Scientist: A helical tyrosine of the target lies against the antibody's VH CDR-H3 loop. The target is a tetratrico peptide repeat group 5 domain-containing protein from Vibrio, possibly just one domain of it.

Target sequence: MFGLAASTYRSLGMYSEALIYFEQTLNEYPSSIEVQPFYAMCLYNLGRHKEATSLLLKLLVSTTNSDAINEYQRAISLYAQDLDKTW

Starting Fv, numbered sequentially along each chain: VH: EVQLVESGGGVVQPGGSLRLSCVASGFTFSKYDFNWVRQAPGKGLEWVAFVQRGSGKKYYAESVRGRFTISRDDSKNTVFLQMDSLRPEDTAIYYCAKAQIYFIGGKQIIVFAHWGQGTLVTVSS VL: QSALTQPASVSGSPGQSITISCTGTTSDVGRLNYVSWYQQHPGKAPKAIIFDVTKRLSGISNRFSGSKFGNTASLTISGLQAEDEADYYCAAEAALFTWLFGGGTKVTVL

This is the structural model for those sequences.
Amino acid sequence: MFGLAASTYRSLGMYSEALIYFEQTLNEYPSSIEVQPFYAMCLYNLGRHKEATSLLLKLLVSTTNSDAINEYQRAISLYAQDLDKTW
Amino acid sequence: EVQLVESGGGVVQPGGSLRLSCVASGFTFSKYDFNWVRQAPGKGLEWVAFVQRGSGKKYYAESVRGRFTISRDDSKNTVFLQMDSLRPEDTAIYYCAKAQIYFIGGKQIIVFAHWGQGTLVTVSS
Amino acid sequence: QSALTQPASVSGSPGQSITISCTGTTSDVGRLNYVSWYQQHPGKAPKAIIFDVTKRLSGISNRFSGSKFGNTASLTISGLQAEDEADYYCAAEAALFTWLFGGGTKVTVL
């Protein structure tokens, strides 16, 4: 199922296969937000660092209870949408 | 069959308050995020507010920040919009929309997949 | 003014193709990688037709297609039919979990 199969593939260095399974799991179980960090780490393993960072920032903004981080929610969100964009 | 049914619209004077409800059925309510989107008579669509699943975090358009409050009650499959300090420009049909989230190609993508039929709010003296 | 600019109207004859543009005007909303399109018939609720620039929702005719070039997303309706007469809105995520809609385009079938 979800985490076991995908995590096993990632552990074996089969990152493209792992990514497909993580993506399928997230689409079938959108409430399983705990899967998103592993999806992002898999993107990192594939050299897709901008996408990985963007997903983690979006996850941070959407899940945090920190008032301090929430004060910067708009700024973090805008950067997460395009990390390379110069303003 | 996914259904969203809005209610609570009506006529109110400027400065007044209304509370809109959106009752959902046909899917697992707690798995999804919700929006309110409004449309003034003869005008286009304007996004108003968004409430996340789980945490219940809330997001607002600048035009309504500080006056409107979105909330959800997962035990009643209901989304609410509390509208305070109403102004004539808030006159519109208010739609409840269910957000569908997709993870595709390393991206999180959100689309308003299902909409209710709306409830009319009229703010006039 | 809208951060997403659409033409006010577009018309075509049955069987023709038409294209509706949606242009981003600021860095806050100009990414268009998250553009979705909504159709609204008079007196009805909007209906999502395209998401992620090019992807059709389930049940949407392949006569509807989306594309993007630069800061402009486009919705194309091929084989135009009378039932395509409606208002069409593009939408883009601005900050996370916030959205902006274009001003809408009325499509008239001649």

Colleague: That is target Tyr39. Every structure and binding effect here is a prediction model's presumably reasonable guess, and none is measured.

Scientist: Take VH p.Gly106Gln with VL p.Arg31Glu and p.Glu93Asp. The glycine's backbone hydrogen-bonds to target Tyr39, the arginine grazes target Asp82, and the glutamate hydrogen-bonds to target Gln81. What happens?

Colleague: The mutant is much less likely to bind, by the model, and has no reliable pose. Glutamine may crowd the loop and the new glutamate may repel Asp82, but the effects can't be separated.

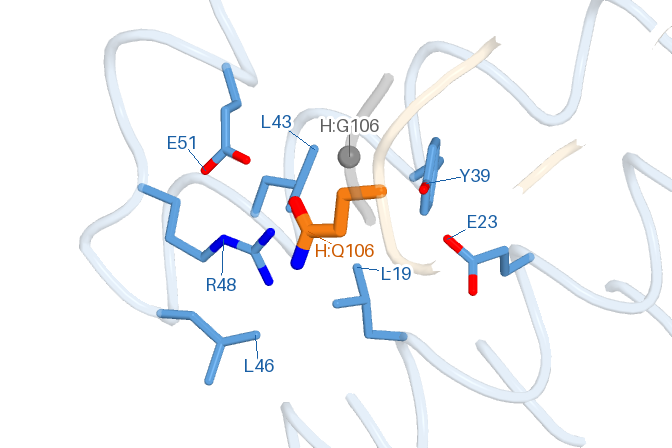
VH p.Gly106Gln laid onto the earlier pose near target Glu23, Tyr39 and Arg48, with the old residue gray, the new orange and the target's blue. Only one of the repeated predictions is pictured each time, with dashes for its possible hydrogen bonds; a bond that most other predictions lack is treated as absent in the text.

Scientist: And VH p.Gln100Arg? That glutamine has no steady target contact.

Colleague: Predicted binding is about unchanged. Arginine finds no lasting partner either, so the starting design remains the current lead.

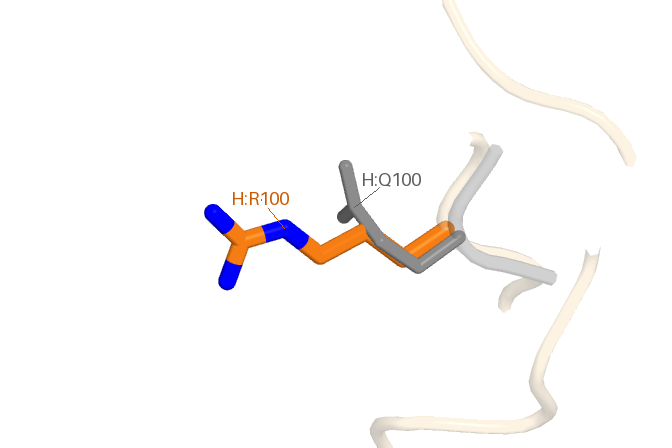
VH p.Gln100Arg, with no target residue near enough to draw.

Scientist: What about VH p.Ile104Gln and p.Gly106Asp with VL p.Leu96Ile? Ile104 brushes target Glu23 and Tyr39, Gly106 bonds to that tyrosine, and Leu96 rests on target Lys58, Val61 and Ser77.

Colleague: The model makes binding far less likely and can't place the antibody confidently. Aspartate could be too bulky here or repel Glu23, though the other substitutions may contribute.

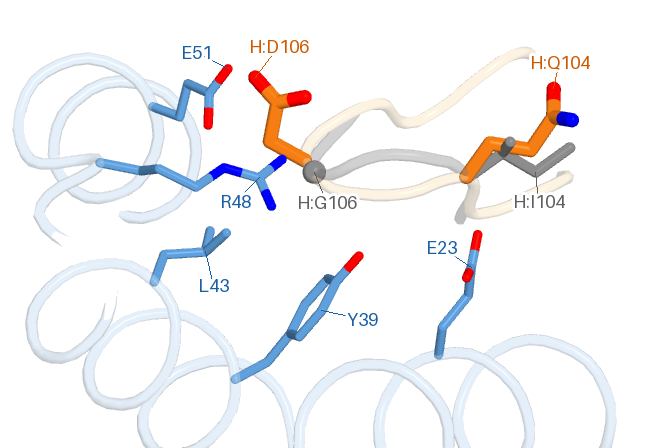
VH p.Gly106Asp and p.Ile104Gln near target Glu23, Tyr39 and Arg48.

Scientist: Consider VH p.Ser55Arg, p.Tyr59Pro and p.Phe103Leu. Ser55 and Tyr59 skim target Ser62, the latter also Val61 and Gln73. Phe103 packs against target Leu26, Gln36 and Tyr39, its backbone bonding to Asn27.

Colleague: This one is less likely to bind, by the model, and its pose is uncertain. Leucine may not cover the surface the ring does, or proline may distort CDR-H2.

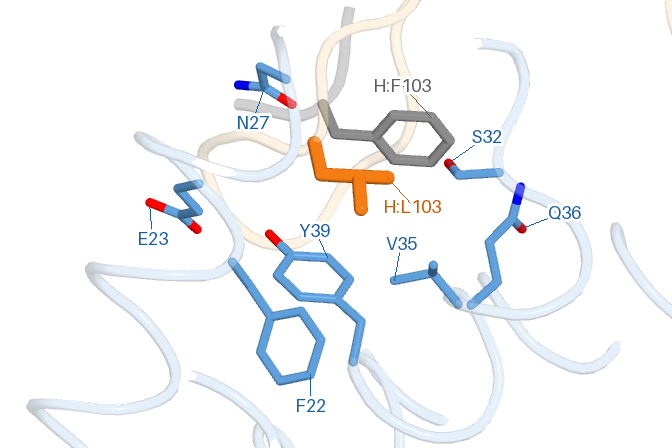
VH p.Phe103Leu among target Asn27, Gln36 and Tyr39.

Scientist: How do VH p.Ser55Thr and p.Ile104Thr fare with VL p.Trp99Phe? The first two positions lightly touch the target, at Ser62 and at Glu23 and Tyr39 respectively. The tryptophan has no steady contact.

Colleague: By the model, this mutant is more likely to bind, and it becomes the current lead. Contacts at those positions stay the same, and VH Lys57 stops packing on target Ser62, so they don't explain the gain.

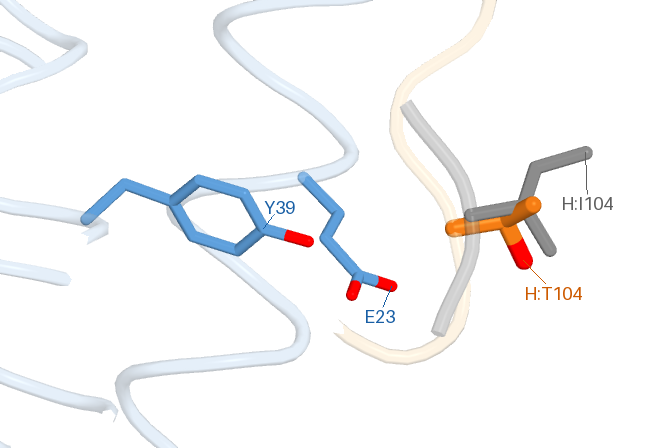
VH p.Ile104Thr beside target Glu23 and Tyr39.

Scientist: Now VH p.Thr104Lys and p.Gly106Asn with VL p.Tyr34Trp? Thr104 grazes target Glu23 and Tyr39, and Gly106's backbone bonds to both. Tyr34 hydrogen-bonds to target Lys58 and leans on Gln81.

Colleague: Binding becomes much less likely in the prediction, with no dependable pose. Every Gly106 replacement so far shares that result, suggesting a tight fit, though none comes alone. Tryptophan also lacks tyrosine's hydroxyl.

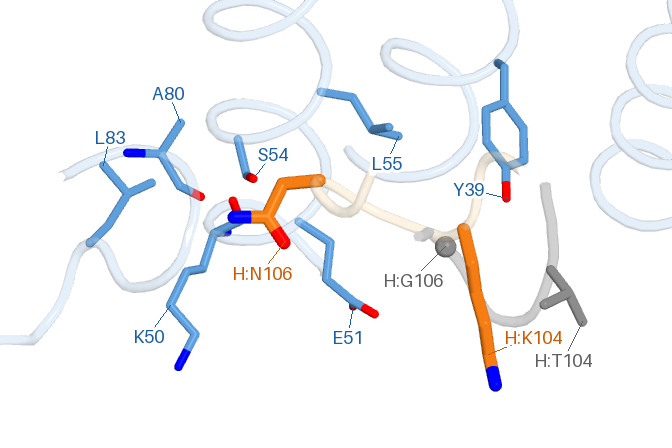
VH p.Gly106Asn and p.Thr104Lys laid onto the earlier pose near target Tyr39, Glu51 and Leu55.

Scientist: What does VL p.Leu96Ile do alone? The leucine packs on target Lys58, Val61 and Ser77, with a backbone-to-backbone hydrogen bond to Ser77.

Colleague: The model rates it less likely to bind. Isoleucine keeps the packing and adds target Ala80, but the hydrogen bond disappears. Branching next to the backbone probably shifts the loop.

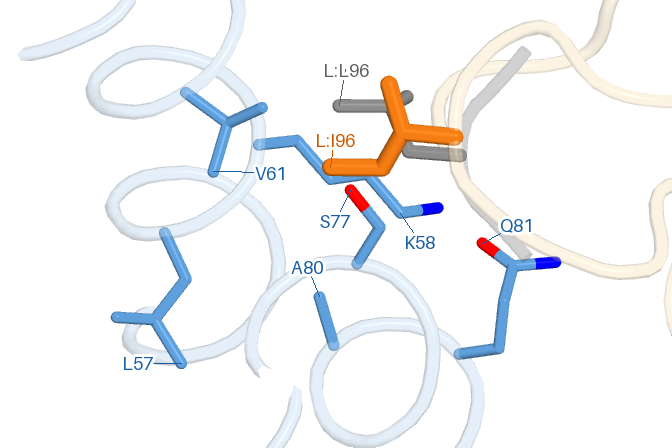
VL p.Leu96Ile among target Lys58, Val61, Ser77 and Ala80.

Scientist: And VH p.Ile101Leu, p.Phe103Leu and p.Gly105Ser? Ile101 just reaches target Asn27, Phe103 covers target Leu26, Gln36 and Tyr39, and Gly105's backbone bonds to target Glu23 and Arg48.

Colleague: That combination is far less likely to bind, by the model. No convincing pose emerges. Both Leu103 mutants lose their pose, which points toward the ring without isolating it.

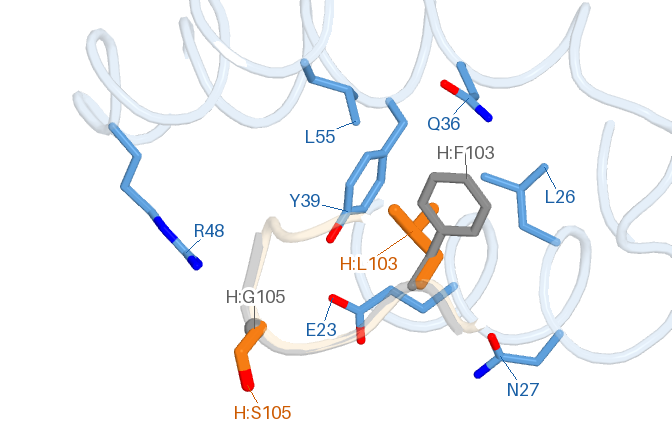
VH p.Phe103Leu and p.Gly105Ser near target Glu23, Leu26, Tyr39 and Arg48.

Scientist: What of VH p.Gly105Arg with VL p.Gly30Asn and p.Tyr34Ser? Gly105 bonds to target Glu23 and Arg48, Gly30 brushes target Gln81 and Asp82, and Tyr34 engages target Lys58 and Gln81.

Colleague: The predicted likelihood of binding falls. Arg105 keeps the backbone bonds, so a side chain can fit there. VH Thr55 and Lys57 gain contacts with target Ser62, but both new VL residues lose touch with the target. Losing the tyrosine is a plausible cause.

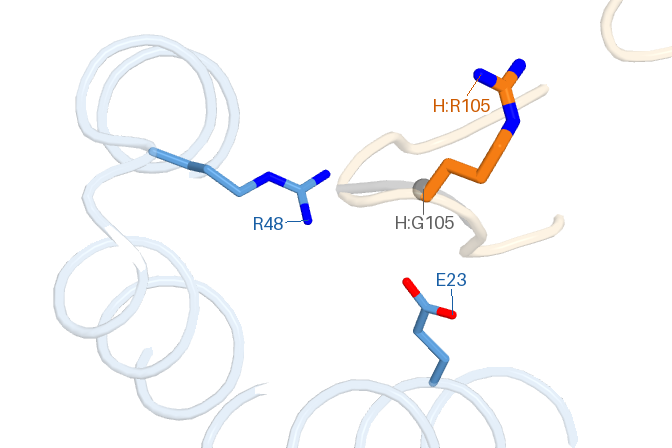
VH p.Gly105Arg beside target Glu23 and Arg48.

Scientist: How about VH p.Lys31Asp, where the lysine has no steady contact?

Colleague: It is more likely to bind, by the model, and takes over as the current lead. Aspartate grazes target Pro30 and Ser31. VH Gln108 now packs on target Lys58, while VL Phe97 leaves target Ser62. A short, acidic side chain may let the antibody settle differently, though its own contacts are faint.

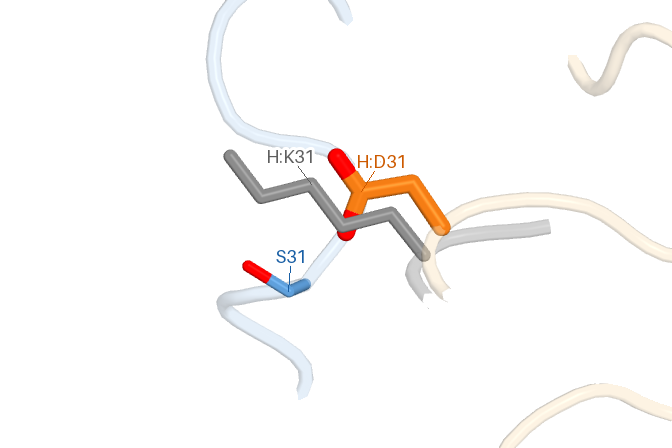
VH p.Lys31Asp beside target Ser31.

Scientist: Suppose we combine VH p.Asp31Lys and p.Thr104Leu with VL p.Arg31Leu. Asp31 skims target Pro30 and Ser31, Thr104 skims target Glu23 and Tyr39, and Arg31 forms a salt bridge with target Asp82.

Colleague: The model finds binding less likely. Lys31 grazes only Ser31, Leu104 also brushes target Asn27, and the Asp82 bridge goes. VL Tyr34 releases target Lys58 and Gln81, although VL Glu93 pairs with that lysine. Undoing the aspartate probably contributes.

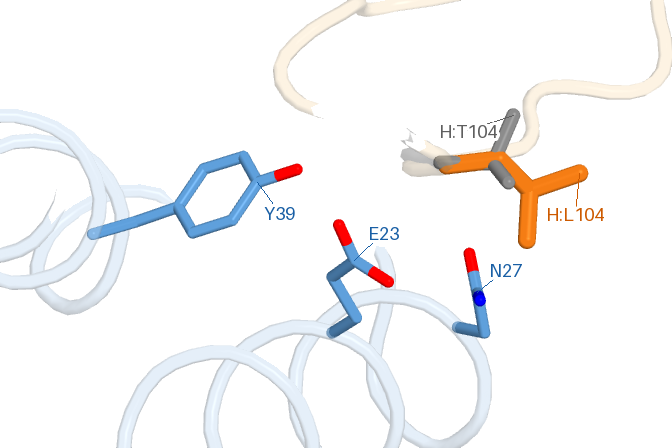
VH p.Thr104Leu near target Glu23, Asn27 and Tyr39.

Scientist: And VH p.Ala113Asp with VL p.Gly30Ser and p.Ala94Pro? Only Ala94 touches the target, lightly, at Leu78 and Gln81.

Colleague: This mutant is more likely to bind, the model says, so it is now the current lead. Contacts at the substituted positions don't change, but VH Gln108's backbone bonds to target Lys58, and VL Asn33 bonds to target Gln81's backbone. Proline may stiffen CDR-L3, but no substitution can take sole credit.

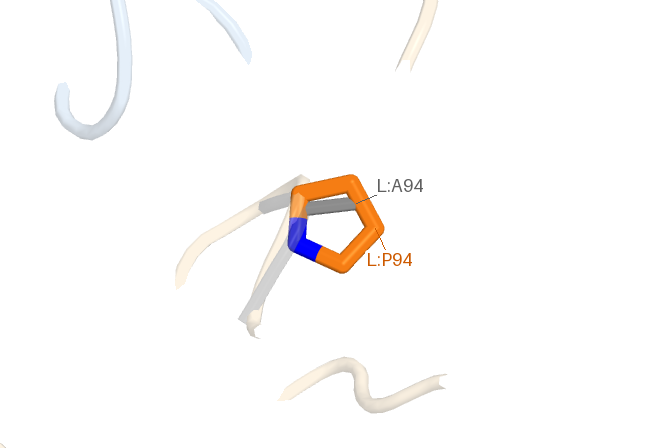
VL p.Ala94Pro, with no target residue close enough to show.

Scientist: What happens with VH p.Asp31Lys plus VL p.Pro94Ala and p.Ala95Ser? Asp31 now packs on target Pro30, Pro94 grazes target Leu78 and Gln81, and Ala95 sits against target Ser77 and Leu78.

Colleague: By the model, binding is much less likely. Both VL positions keep their contacts, but Lys31 makes none steadily. VH Gln52 and Gln108 lose target Ser62 and Lys58 respectively, and VL Arg31 nears the like-charged target Lys85. The two reversions may loosen the fit, and a hydroxyl may suit Leu78 poorly.

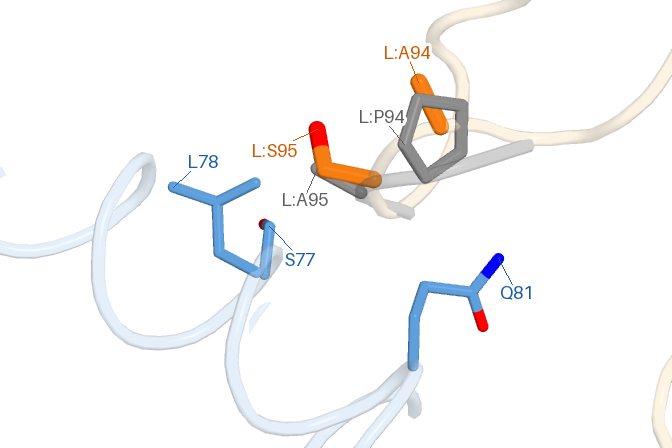
VL p.Ala95Ser and p.Pro94Ala near target Ser77, Leu78 and Gln81.

Scientist: And VL p.Arg31Ile alone, replacing the arginine that pairs with target Asp82?

Colleague: It is about as likely to bind, by the model, and the current lead stays. Isoleucine makes no steady contact, and hydrogen bonds to target Lys58, Gln81 and Lys85 lapse elsewhere. VL Ser30 bonds to Asp82 instead, perhaps compensating.

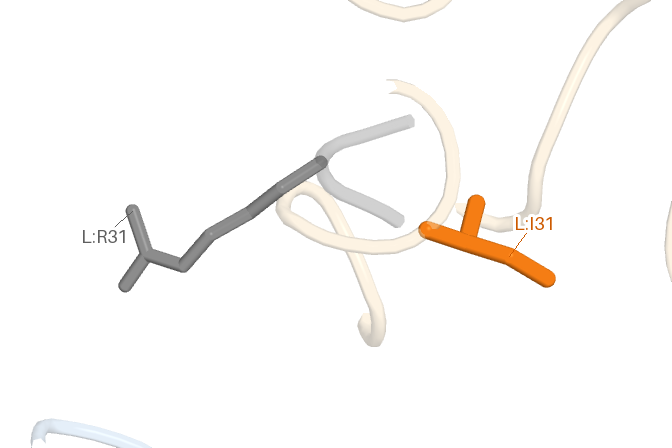
VL p.Arg31Ile, with the old binder laid onto the new pose and no target residue within drawing range.

Scientist: What about VH p.Gln100Arg in this background? The glutamine still has no steady contact.

Colleague: The model sees no real change in the likelihood of binding. Arginine brushes target Asn27, apparently too lightly to matter, and isn't kept.

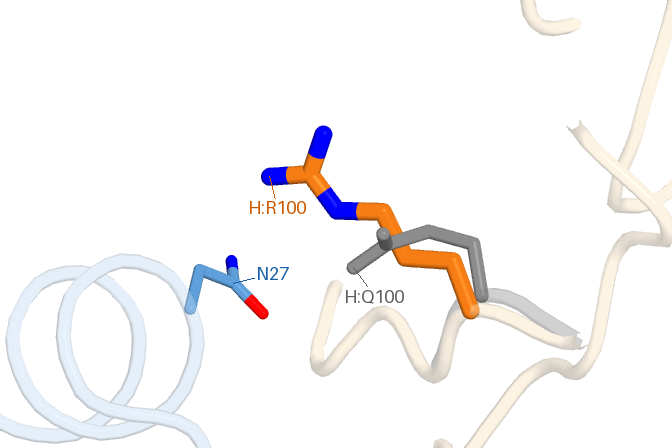
VH p.Gln100Arg near target Asn27.

Scientist: Which design comes out best overall?

Colleague: The current lead, with VH p.Lys31Asp, p.Ser55Thr, p.Ile104Thr and p.Ala113Asp, and VL p.Gly30Ser, p.Ala94Pro and p.Trp99Phe. By the model, it is far more likely to bind than the starting design, with a confidently predicted interface.

Its sequence: VH: EVQLVESGGGVVQPGGSLRLSCVASGFTFSDYDFNWVRQAPGKGLEWVAFVQRGTGKKYYAESVRGRFTISRDDSKNTVFLQMDSLRPEDTAIYYCAKAQIYFTGGKQIIVFDHWGQGTLVTVSS VL: QSALTQPASVSGSPGQSITISCTGTTSDVSRLNYVSWYQQHPGKAPKAIIFDVTKRLSGISNRFSGSKFGNTASLTISGLQAEDEADYYCAAEPALFTFLFGGGTKVTVL

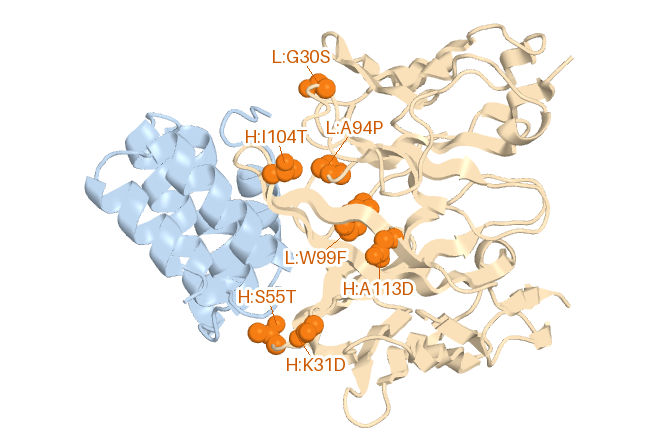
The whole final complex, with the target pale blue, the binder pale orange and side chains that differ from the start as orange spheres.

Scientist: So what does this target want from a binder?

Colleague: The predictions favor keeping the central contacts and adjusting their surroundings. Around target Tyr39, that means aromatic VH Phe103, with the backbones of VH Gly105 and Gly106 bonding to target Glu23, Arg48 and Tyr39. Along target Lys58, Val61, Ser77, Leu78 and Gln81, they favor leucine's shape at VL 96, small nonpolar VL Ala95 and the ring and hydroxyl of VL Tyr34.

Polar VH Gln52, Arg53 and Lys57 bond to the target's backbone, and VH Asp31 is preferred over lysine beside target Pro30. VH Thr55, VH Thr104 and VL Pro94 are favored only as parts of combinations, while VH 100 and VL 31 tolerate the single substitutions tried.

The predictions argue against isoleucine at VL 96 and lysine at VH 31. More tentatively, since these changes never come alone, they suggest avoiding a side chain at VH 106, leucine at VH 103 and the loss of VL Tyr34.